Engineer: The target is a bacterial spermine/spermidine acetyltransferase, and the binder is a nanobody.

Target: MQISVGTPEFVRYRAAQLYDVAFGSKLALAVPDEKQRIDMLAKGFVLEHSIAAITNGELVGLAGFPTPDGSLTSGIGYRSLLSDFGFLGGNRAALVFSVYDRESRKGELLMDGIVVDASCRGQGIGTQLFSSLIKLAIERGYSTIRLDVIDTNPAARRLYERLGFVATKTERFEFLRWLLGFGASTTMIYSLQSSDP

Starting nanobody: QVQLQESGGGLVQAGGSLRLSCAASGNISSSNLMGWYRQAPGKEREFVAGIMDSITFYADSVKGRFTISRDNAKNTVYLQMNSLKPEDTAVYYCAAFDLDSYSDYWGQGTQVTVSS

Here is the predicted structure of the unmutated complex.
């Protein structure tokens, strides 16, 4: 198994499929059709903002990491949404995506979720992706790692708390739960030991 | 099924040292994230230390005093506890985490008692 910082171009479409398995239900309100959603993701991925796990030329795991310069999904622009889905569909998609939009601060590495191919789970792929992200953060001089956990994934929150991440802020959108499938997001922060601000 | 067995707990004087061991058996990858937690009477379980590959994590309350390590050949994780304080008295739990499925596994716990 090979870990690649920056997902290789030859697995771009597979990365979109894998990402959609994990996050597609949240995006389905924006783009209900699975094929269209995967095509949008593949078109809009900025692969340099991701880490890929590859075995025998096959993508088996993926993690995104937004920075102030961009994110894995930052190539999905407002005009592209209008062009692909029309005025109503495009604006609905833009609204859903705006809820996932997260600002990063200098010295802070954000983390998107980790997704592992269902057929390859139980092999420590997620741990290796996370370990690589931490190594990347240290190498690039980040002082903190930040992640956001939605209220419908309490297992992930418990896991990160067990790693020493500290919940700092919970943002609530209960009035949008019917649209998003979740009603709150909690920001969690871990300070890197070897980093000076 | 993954099973974790802690050992090495006991009674020790303040300023002393203990080394906890956690032997993992079953279908668990040597690359899995593992850690130590503790629960004092009347308190919530709290994170102590974690190890992921070669990267280690510590709670602020134990930094500089505790060291986590892993022996992949023995599938065992250790917690070296130095400069022990009465407030370190707790049941210490080993845990393993599977980030592929966000699943966790826990040991039964081992008692550490630090007398003044």
């Amino acid at each position: 198994m090979q870990i690649s910082v920056g997902t290789p171009e030859f697995v771009r479409y597979r990365a979109a499929q894998l990402y959609d398995v994990a996050f597609g239900s949240k995006l389905a309100l924006a783009v209900p059709d699975e094929k269209q959603r995967i095509d949008m993701l593949a078109k809009g991925f900025v692969l340099e903002h991701s880490i890929a796990a590859i075995t025998n030329g096959e993508l088996v795991g993926l993690a995104g990491f937004p920075t102030p310069d961009g994110s894995l999904t930052s190539g999905i622009g407002y005009r592209s949404l209008l062009s692909d889905f029309g005025f109503l569909g495009g604006n609905r998609a833009a609204l859903v995506f705006s809820v996932y939009d997260r600002e990063s601060r200098k010295g802070e590495l954000l983390m998107d979720g980790i997704v592992v191919d269902a057929s390859c789970r139980g092999q420590g792929i997620g741990t290796q992706l996370f370990s690589s992200l931490i190594k990347l953060a240290i190498e690039r001089g980040y002082s903190t790692i930040r992640l956001d956990v939605i209220d419908t994934n309490p297992a992930a929150r418990r896991l990160y708390e067990r790693l020493g991440f500290v919940a700092t802020k919970t943002e609530r959108f209960e009035f949008l739960r019917w649209l998003l499938g979740f009603g709150a997001s909690t920001t969690m922060i871990y300070s890197l030991q070897s980093s000076d601000p | 099924q993954v099973q974790l067995q802690e050992s090495g707990g006991g009674l020790v004087q303040a300023g002393g040292s203990l080394r906890l061991s956690c032997a993992a058996s079953g279908n668990i990858s040597s690359s899995n994230l593992m850690g130590w937690y503790r629960q004092a009477p009347g308190k919530e379980r709290e994170f102590v230390a974690g190890i992921m590959d070669s990267i280690t994590f510590y709670a602020d309350s134990v930094k500089g005093r505790f060291t986590i390590s892993r022996d992949n050949a023995k599938n065992t994780v250790y917690l070296q506890m130095n400069s022990l304080k009465p407030e370190d008295t707790a049941v210490y739990y080993c845990a393993a985490f599977d980030l592929d499925s966000y699943s966790d596994y826990w040991g039964q716990g081992t008692q550490v008692t630090v007398s003044s």

Which site are we discussing?

Analyst: A patch of helices with neighboring loops and strands. All structures and outcomes here are computed predictions, not experimental measurements. Numbering is sequential along each chain, with no antibody scheme; residues we name from 114 upward are the target's, the rest the binder's.

Engineer: What does tryptophan in place of Tyr102 do in CDR3?

Analyst: The starting design has no reliable pose, so its contacts are unknown. Computed binding goes down, with no structural explanation available.

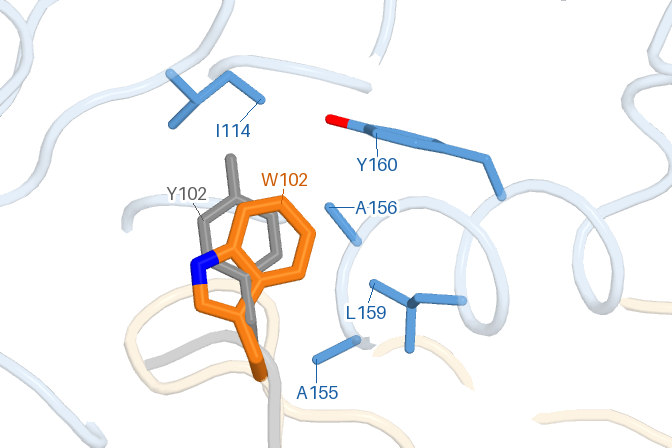
Tryptophan in place of Tyr102 near target Ala155, Leu159 and Tyr160, with the old side chain gray, the new orange and the target blue. Only one of the repeated predictions is pictured each time, with dashes for its possible hydrogen bonds; the description keeps to bonds found in a majority of the models.

Engineer: And methionine in place of Ser29 and Thr56, valine in place of Phe57, and asparagine in place of Leu99?

Analyst: This set, spanning all three CDRs, is disfavored by the calculation. The nanobody's placement stays uncertain.

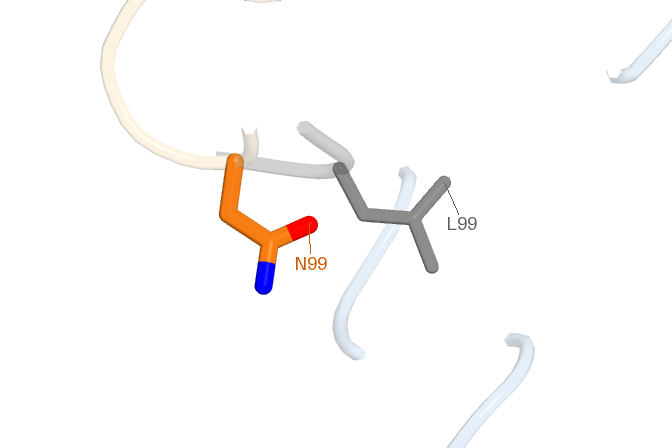
Asparagine in place of Leu99, with the old binder overlaid on the new pose.

Engineer: Threonine, glutamine, valine and threonine in place of Ser31, Ser54, Phe97 and Asp98, respectively?

Analyst: Again every CDR changes, and computed binding goes down without trustworthy contacts to interpret.

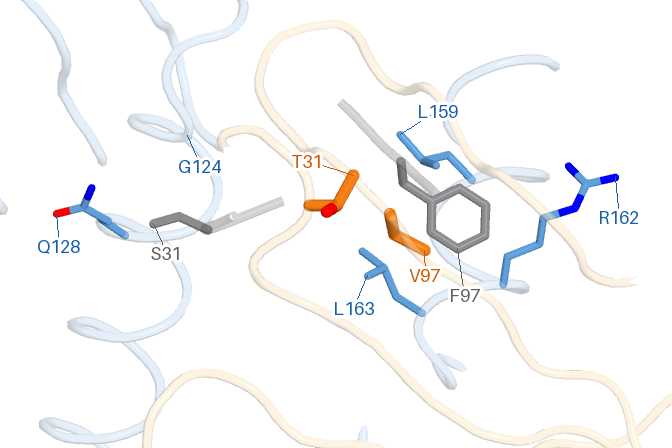
Valine and threonine in place of Phe97 and Ser31, near target Gln128, Arg162 and Leu163.

Engineer: Threonine in place of Asp100?

Analyst: Removing this CDR3 charge is disfavored by the calculation. No dependable pose emerges to show why.

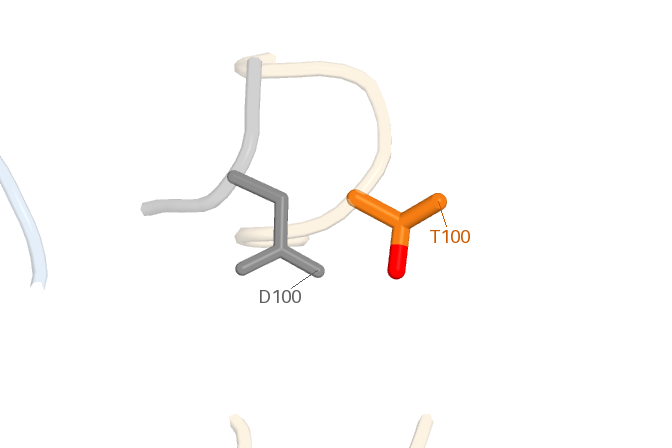
Threonine in place of Asp100, with the old binder overlaid on the new pose.

Engineer: Glutamate in place of Asp104, also in CDR3?

Analyst: Computed binding goes up, and this becomes the parent, the design that further mutations build on. In the now defined pose, Glu104 forms a salt bridge with target Arg162. The longer side chain probably brings the charges within reach.

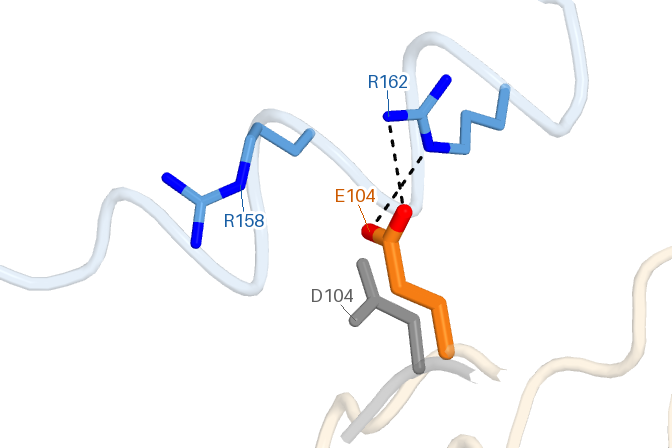
Glutamate in place of Asp104, near target Arg158 and Arg162.

Engineer: What about tyrosine in place of Phe57?

Analyst: This CDR2 phenylalanine grazes target Tyr190. Computed binding is essentially unchanged, so the parent stays. Tyr57 and Leu99 both gain contact with target Leu163, without evident benefit.

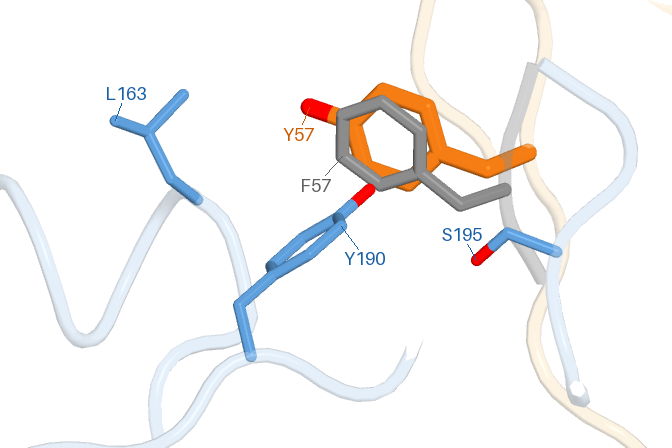
Tyrosine in place of Phe57, near target Leu163 and Tyr190.

Engineer: Phenylalanine in place of Leu33?

Analyst: Leu33, in CDR1, rests against target Leu163. The modelled interface improves, and the mutation is kept. Phe33 retains that contact and adds a backbone hydrogen bond to target Thr127, while Ser54 bonds to Lys135 and Leu99 reaches Leu163, though Tyr37 leaves Arg162. The larger ring may help seat the loops.

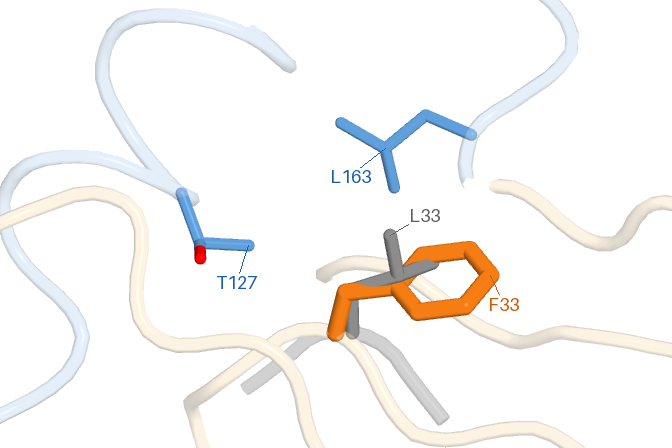
Phenylalanine in place of Leu33, near target Thr127 and Leu163.

Engineer: Glycine in place of Tyr102?

Analyst: The tyrosine now lies against target Ala155, Ala156, Leu159 and Tyr160. Computed binding goes down. Glycine makes no lasting contact and the pose shifts, gaining some packing but losing hydrogen bonds to target Ser131 and Lys135. The ring seems to steady this particular parent.

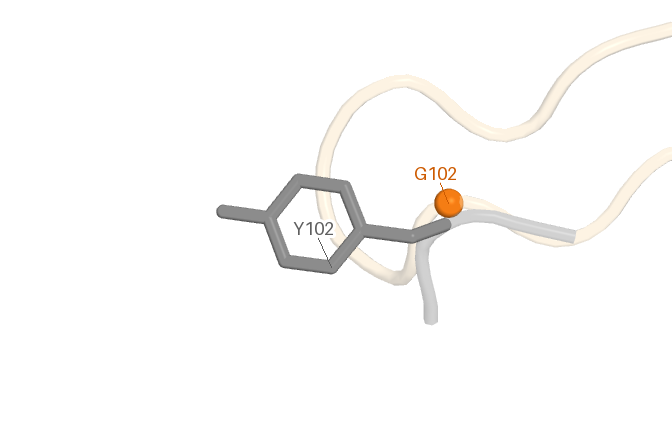
Glycine in place of Tyr102, with the old binder overlaid on the new pose.

Engineer: Arginine in place of Ser29?

Analyst: Ser29, in CDR1, only brushes target Gly122. The modelled interface deteriorates sharply, and no reliable pose remains. A long, positive side chain may fit poorly beside the target loop carrying Arg121.

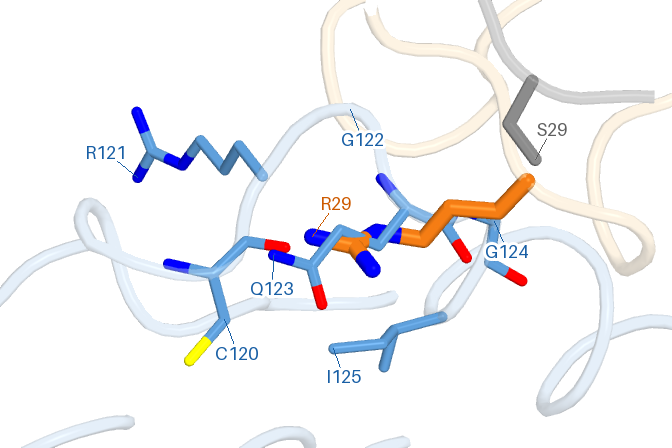
Arginine in place of Ser29, overlaid on the earlier pose near target Cys120 through Ile125.

Engineer: Glutamine, phenylalanine, leucine and tyrosine in place of Asn32, Ile55, Phe97 and Asp98?

Analyst: Ile55, in CDR2, contacts target Ser131, Ile134 and Lys135, while Phe97 meets Leu159 and Arg162. The other two make only glancing contacts. The step is favored by the calculation and becomes the parent.

Phe55 covers the same helical patch, Leu97 contacts Arg162 and Leu163, Tyr98 meets Gly122, and Gln32 stays peripheral. Tyr37 returns to Arg162. Better nonpolar fit may outweigh lost hydrogen bonds to Ser131 and Lys135, but no single mutation can be credited.

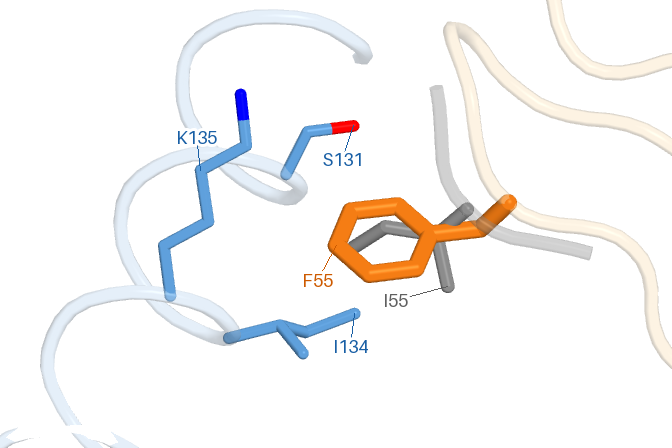
Phenylalanine in place of Ile55, near target Ser131, Ile134 and Lys135.

Engineer: Asparagine in place of both Gln32 and Phe57, aspartate in place of Tyr98, and glycine in place of Tyr102?

Analyst: Positions 32 and 98 thereby revert. Gln32 and Phe57 hardly reach the target, Tyr98 contacts Gly122, and Tyr102 covers Ala155, Ala156 and Tyr160. Computed binding goes up, and all four are carried forward.

Asn57 lies against target Tyr190 and hydrogen bonds to Gln193 and the Gly164 backbone. The other three barely engage, while Phe47 gains Leu163 and Gly164, and Phe55 gains Ile138. Since Gly102 alone is disfavored in an earlier parent, the new polar bonds plausibly compensate, though this step does not isolate them.

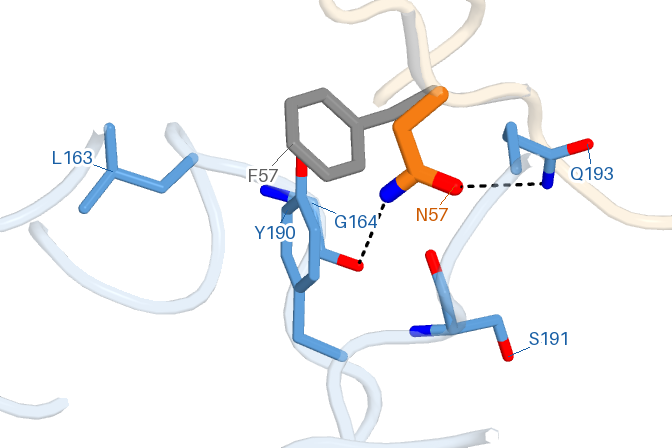
Asparagine in place of Phe57 near target Gly164, Tyr190 and Gln193, with the old binder overlaid on the new pose.

Engineer: Tyrosine in place of Ser101?

Analyst: This CDR3 serine skims target Arg121. Computed binding holds about level, and the parent stands. The ring leans on Arg121 and Gly122, contact that apparently adds little.

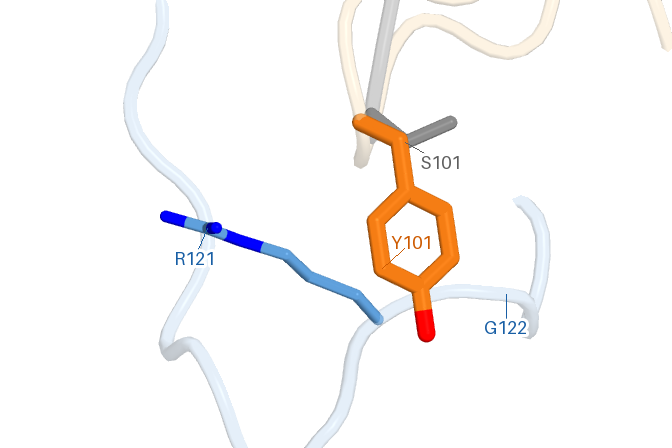
Tyrosine in place of Ser101, near target Arg121 and Gly122.

Engineer: Glycine in place of Ser31, serine in place of Asn32 and Asp98, and glutamate in place of Asp100?

Analyst: The first three are peripheral, but Asp100 hydrogen bonds to the target backbone from Gly122 through Gly126. The modelled interface deteriorates. Glu100 keeps those bonds but loses a backbone bond to Arg121 and packing against Ile125, and Thr56 loses its bond to Asp196. Glutamate may be too long here, although the other mutations could contribute.

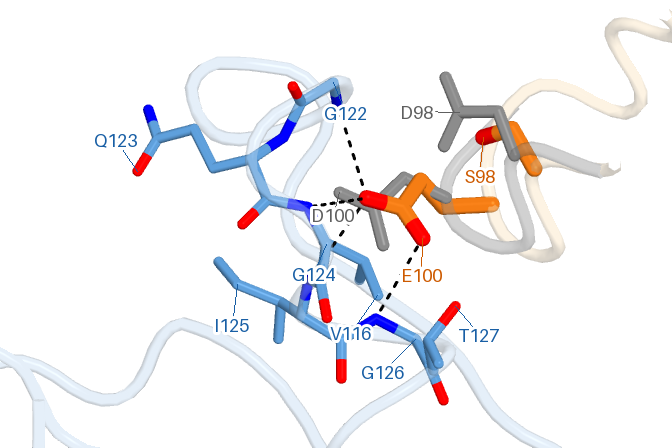
Glutamate and serine in place of Asp100 and Asp98, near target Val116 and Gly122 through Thr127.

Engineer: Serine in place of Asn32 and Tyr58, arginine in place of Thr56, and tyrosine in place of Asn57?

Analyst: Thr56 bonds to target Asp196, and Asn57 to Gly164 and Gln193; the others touch lightly. Computed binding goes down steeply. Arg56 scarcely reaches Asp196 despite its opposite charge, and Tyr57 keeps only the Tyr190 contact. Losing CDR2's hydrogen bonds is a likely cause.

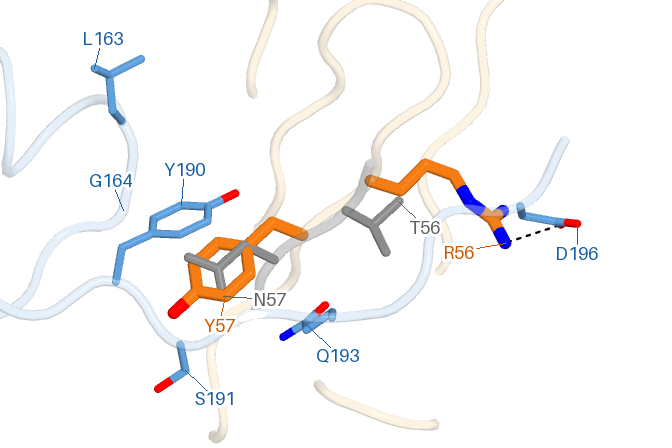
Tyrosine and arginine in place of Asn57 and Thr56, near target Tyr190, Gln193 and Asp196.

Engineer: Serine, leucine, glycine and phenylalanine in place of Asn32, Phe33, Leu99 and Gly102?

Analyst: Leu99 sits among target Gly126, Thr127, Phe130, Leu159 and Leu163. Phe33 also meets Leu163, and the others are marginal. The combination is strongly disfavored by the calculation and has no dependable pose. Removing Leu99's side chain probably empties a hydrophobic pocket, though its effect is not isolated.

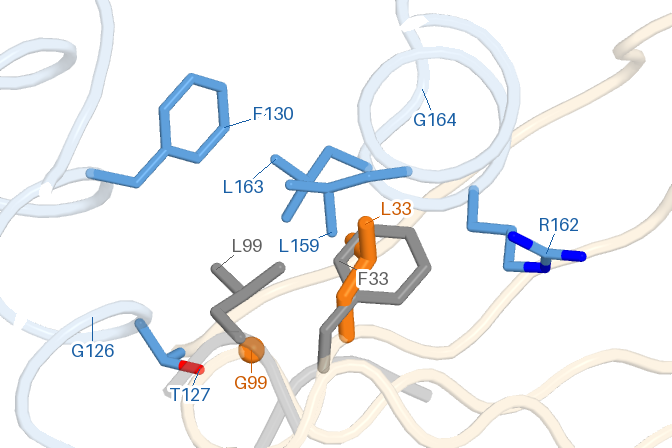
Glycine and leucine in place of Leu99 and Phe33, near target Phe130, Leu159 and Leu163.

Engineer: Threonine in place of Ser54?

Analyst: Ser54, in CDR2, now grazes target Asp196. The modelled interface is about as good as before, so serine stays. Ser31 gains a backbone bond to target Thr127, but Thr54 remains peripheral, presumably leaving its methyl little to do.

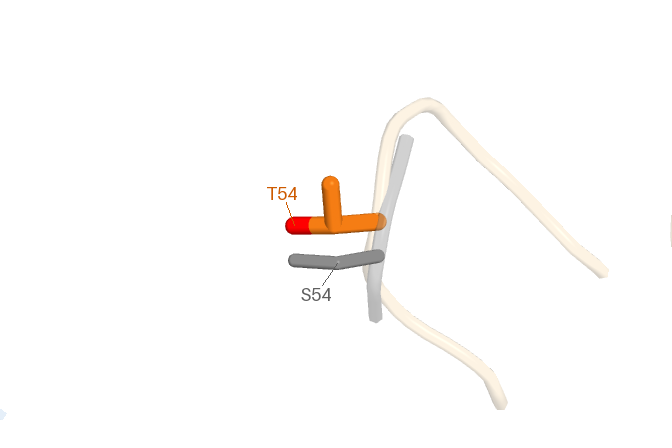
Threonine in place of Ser54.

Engineer: Aspartate in place of Asn57?

Analyst: Asn57 bonds to target Gly164 and Gln193, beside Tyr190. Computed binding goes down. Asp57 still contacts Tyr190 but loses both bonds, and Thr56 releases Asp196. Aspartate has a similar shape, so its charge or its inability to donate a side-chain hydrogen bond probably matters.

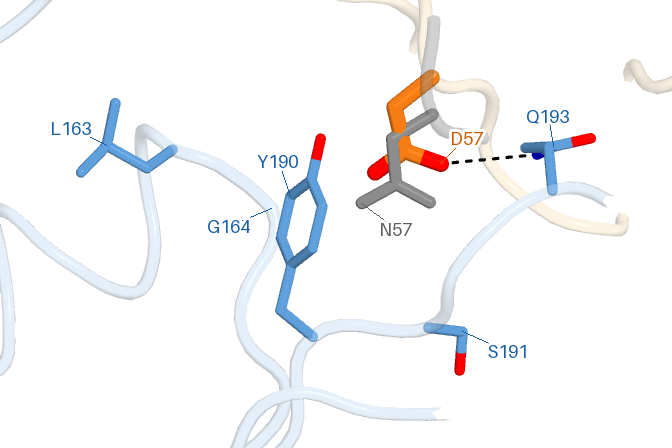
Aspartate in place of Asn57, near target Gly164, Tyr190 and Gln193.

Engineer: Which design comes out best overall?

Analyst: The parent carrying Phe33, Phe55, Asn57, Leu97, Gly102 and Glu104. Its computed binding is far above the start's, and its interface is confidently predicted.

Final nanobody: QVQLQESGGGLVQAGGSLRLSCAASGNISSSNFMGWYRQAPGKEREFVAGIMDSFTNYADSVKGRFTISRDNAKNTVYLQMNSLKPEDTAVYYCAALDLDSGSEYWGQGTQVTVSS

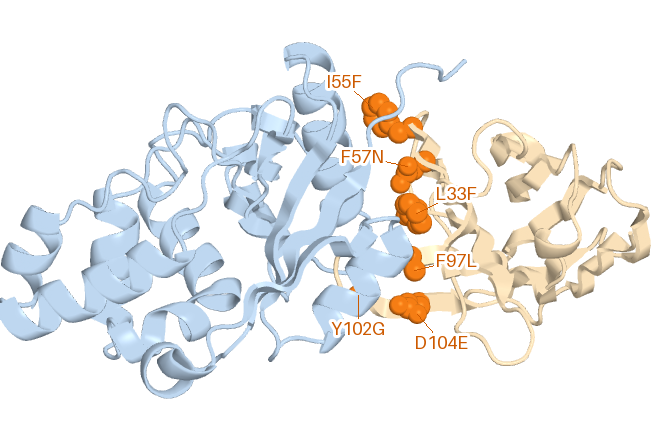
The final complex, with the target pale blue, the binder pale orange and side chains that differ from the start as orange spheres.

Engineer: What does this target want from a binder?

Analyst: The predictions favor a hydrophobic Leu99 between the target's helices and a short, acidic Asp100 against the backbone of Gly122 through Gly126. Target Arg162 pairs with Glu104, surrounded by Leu97 and framework Tyr37 and Trp106. Phe33 and Phe47 cover target Leu163, while Met52 and Phe55 line the helix from Thr127 to Ile138. Neutral hydrogen-bonding side chains suit positions 56 and 57.

The predictions argue against arginine at 29 and aspartate at 57. Less certainly, because these mutations come in groups, they also disfavor stripping Leu99, lengthening Asp100, or putting bulky residues at 56 and 57.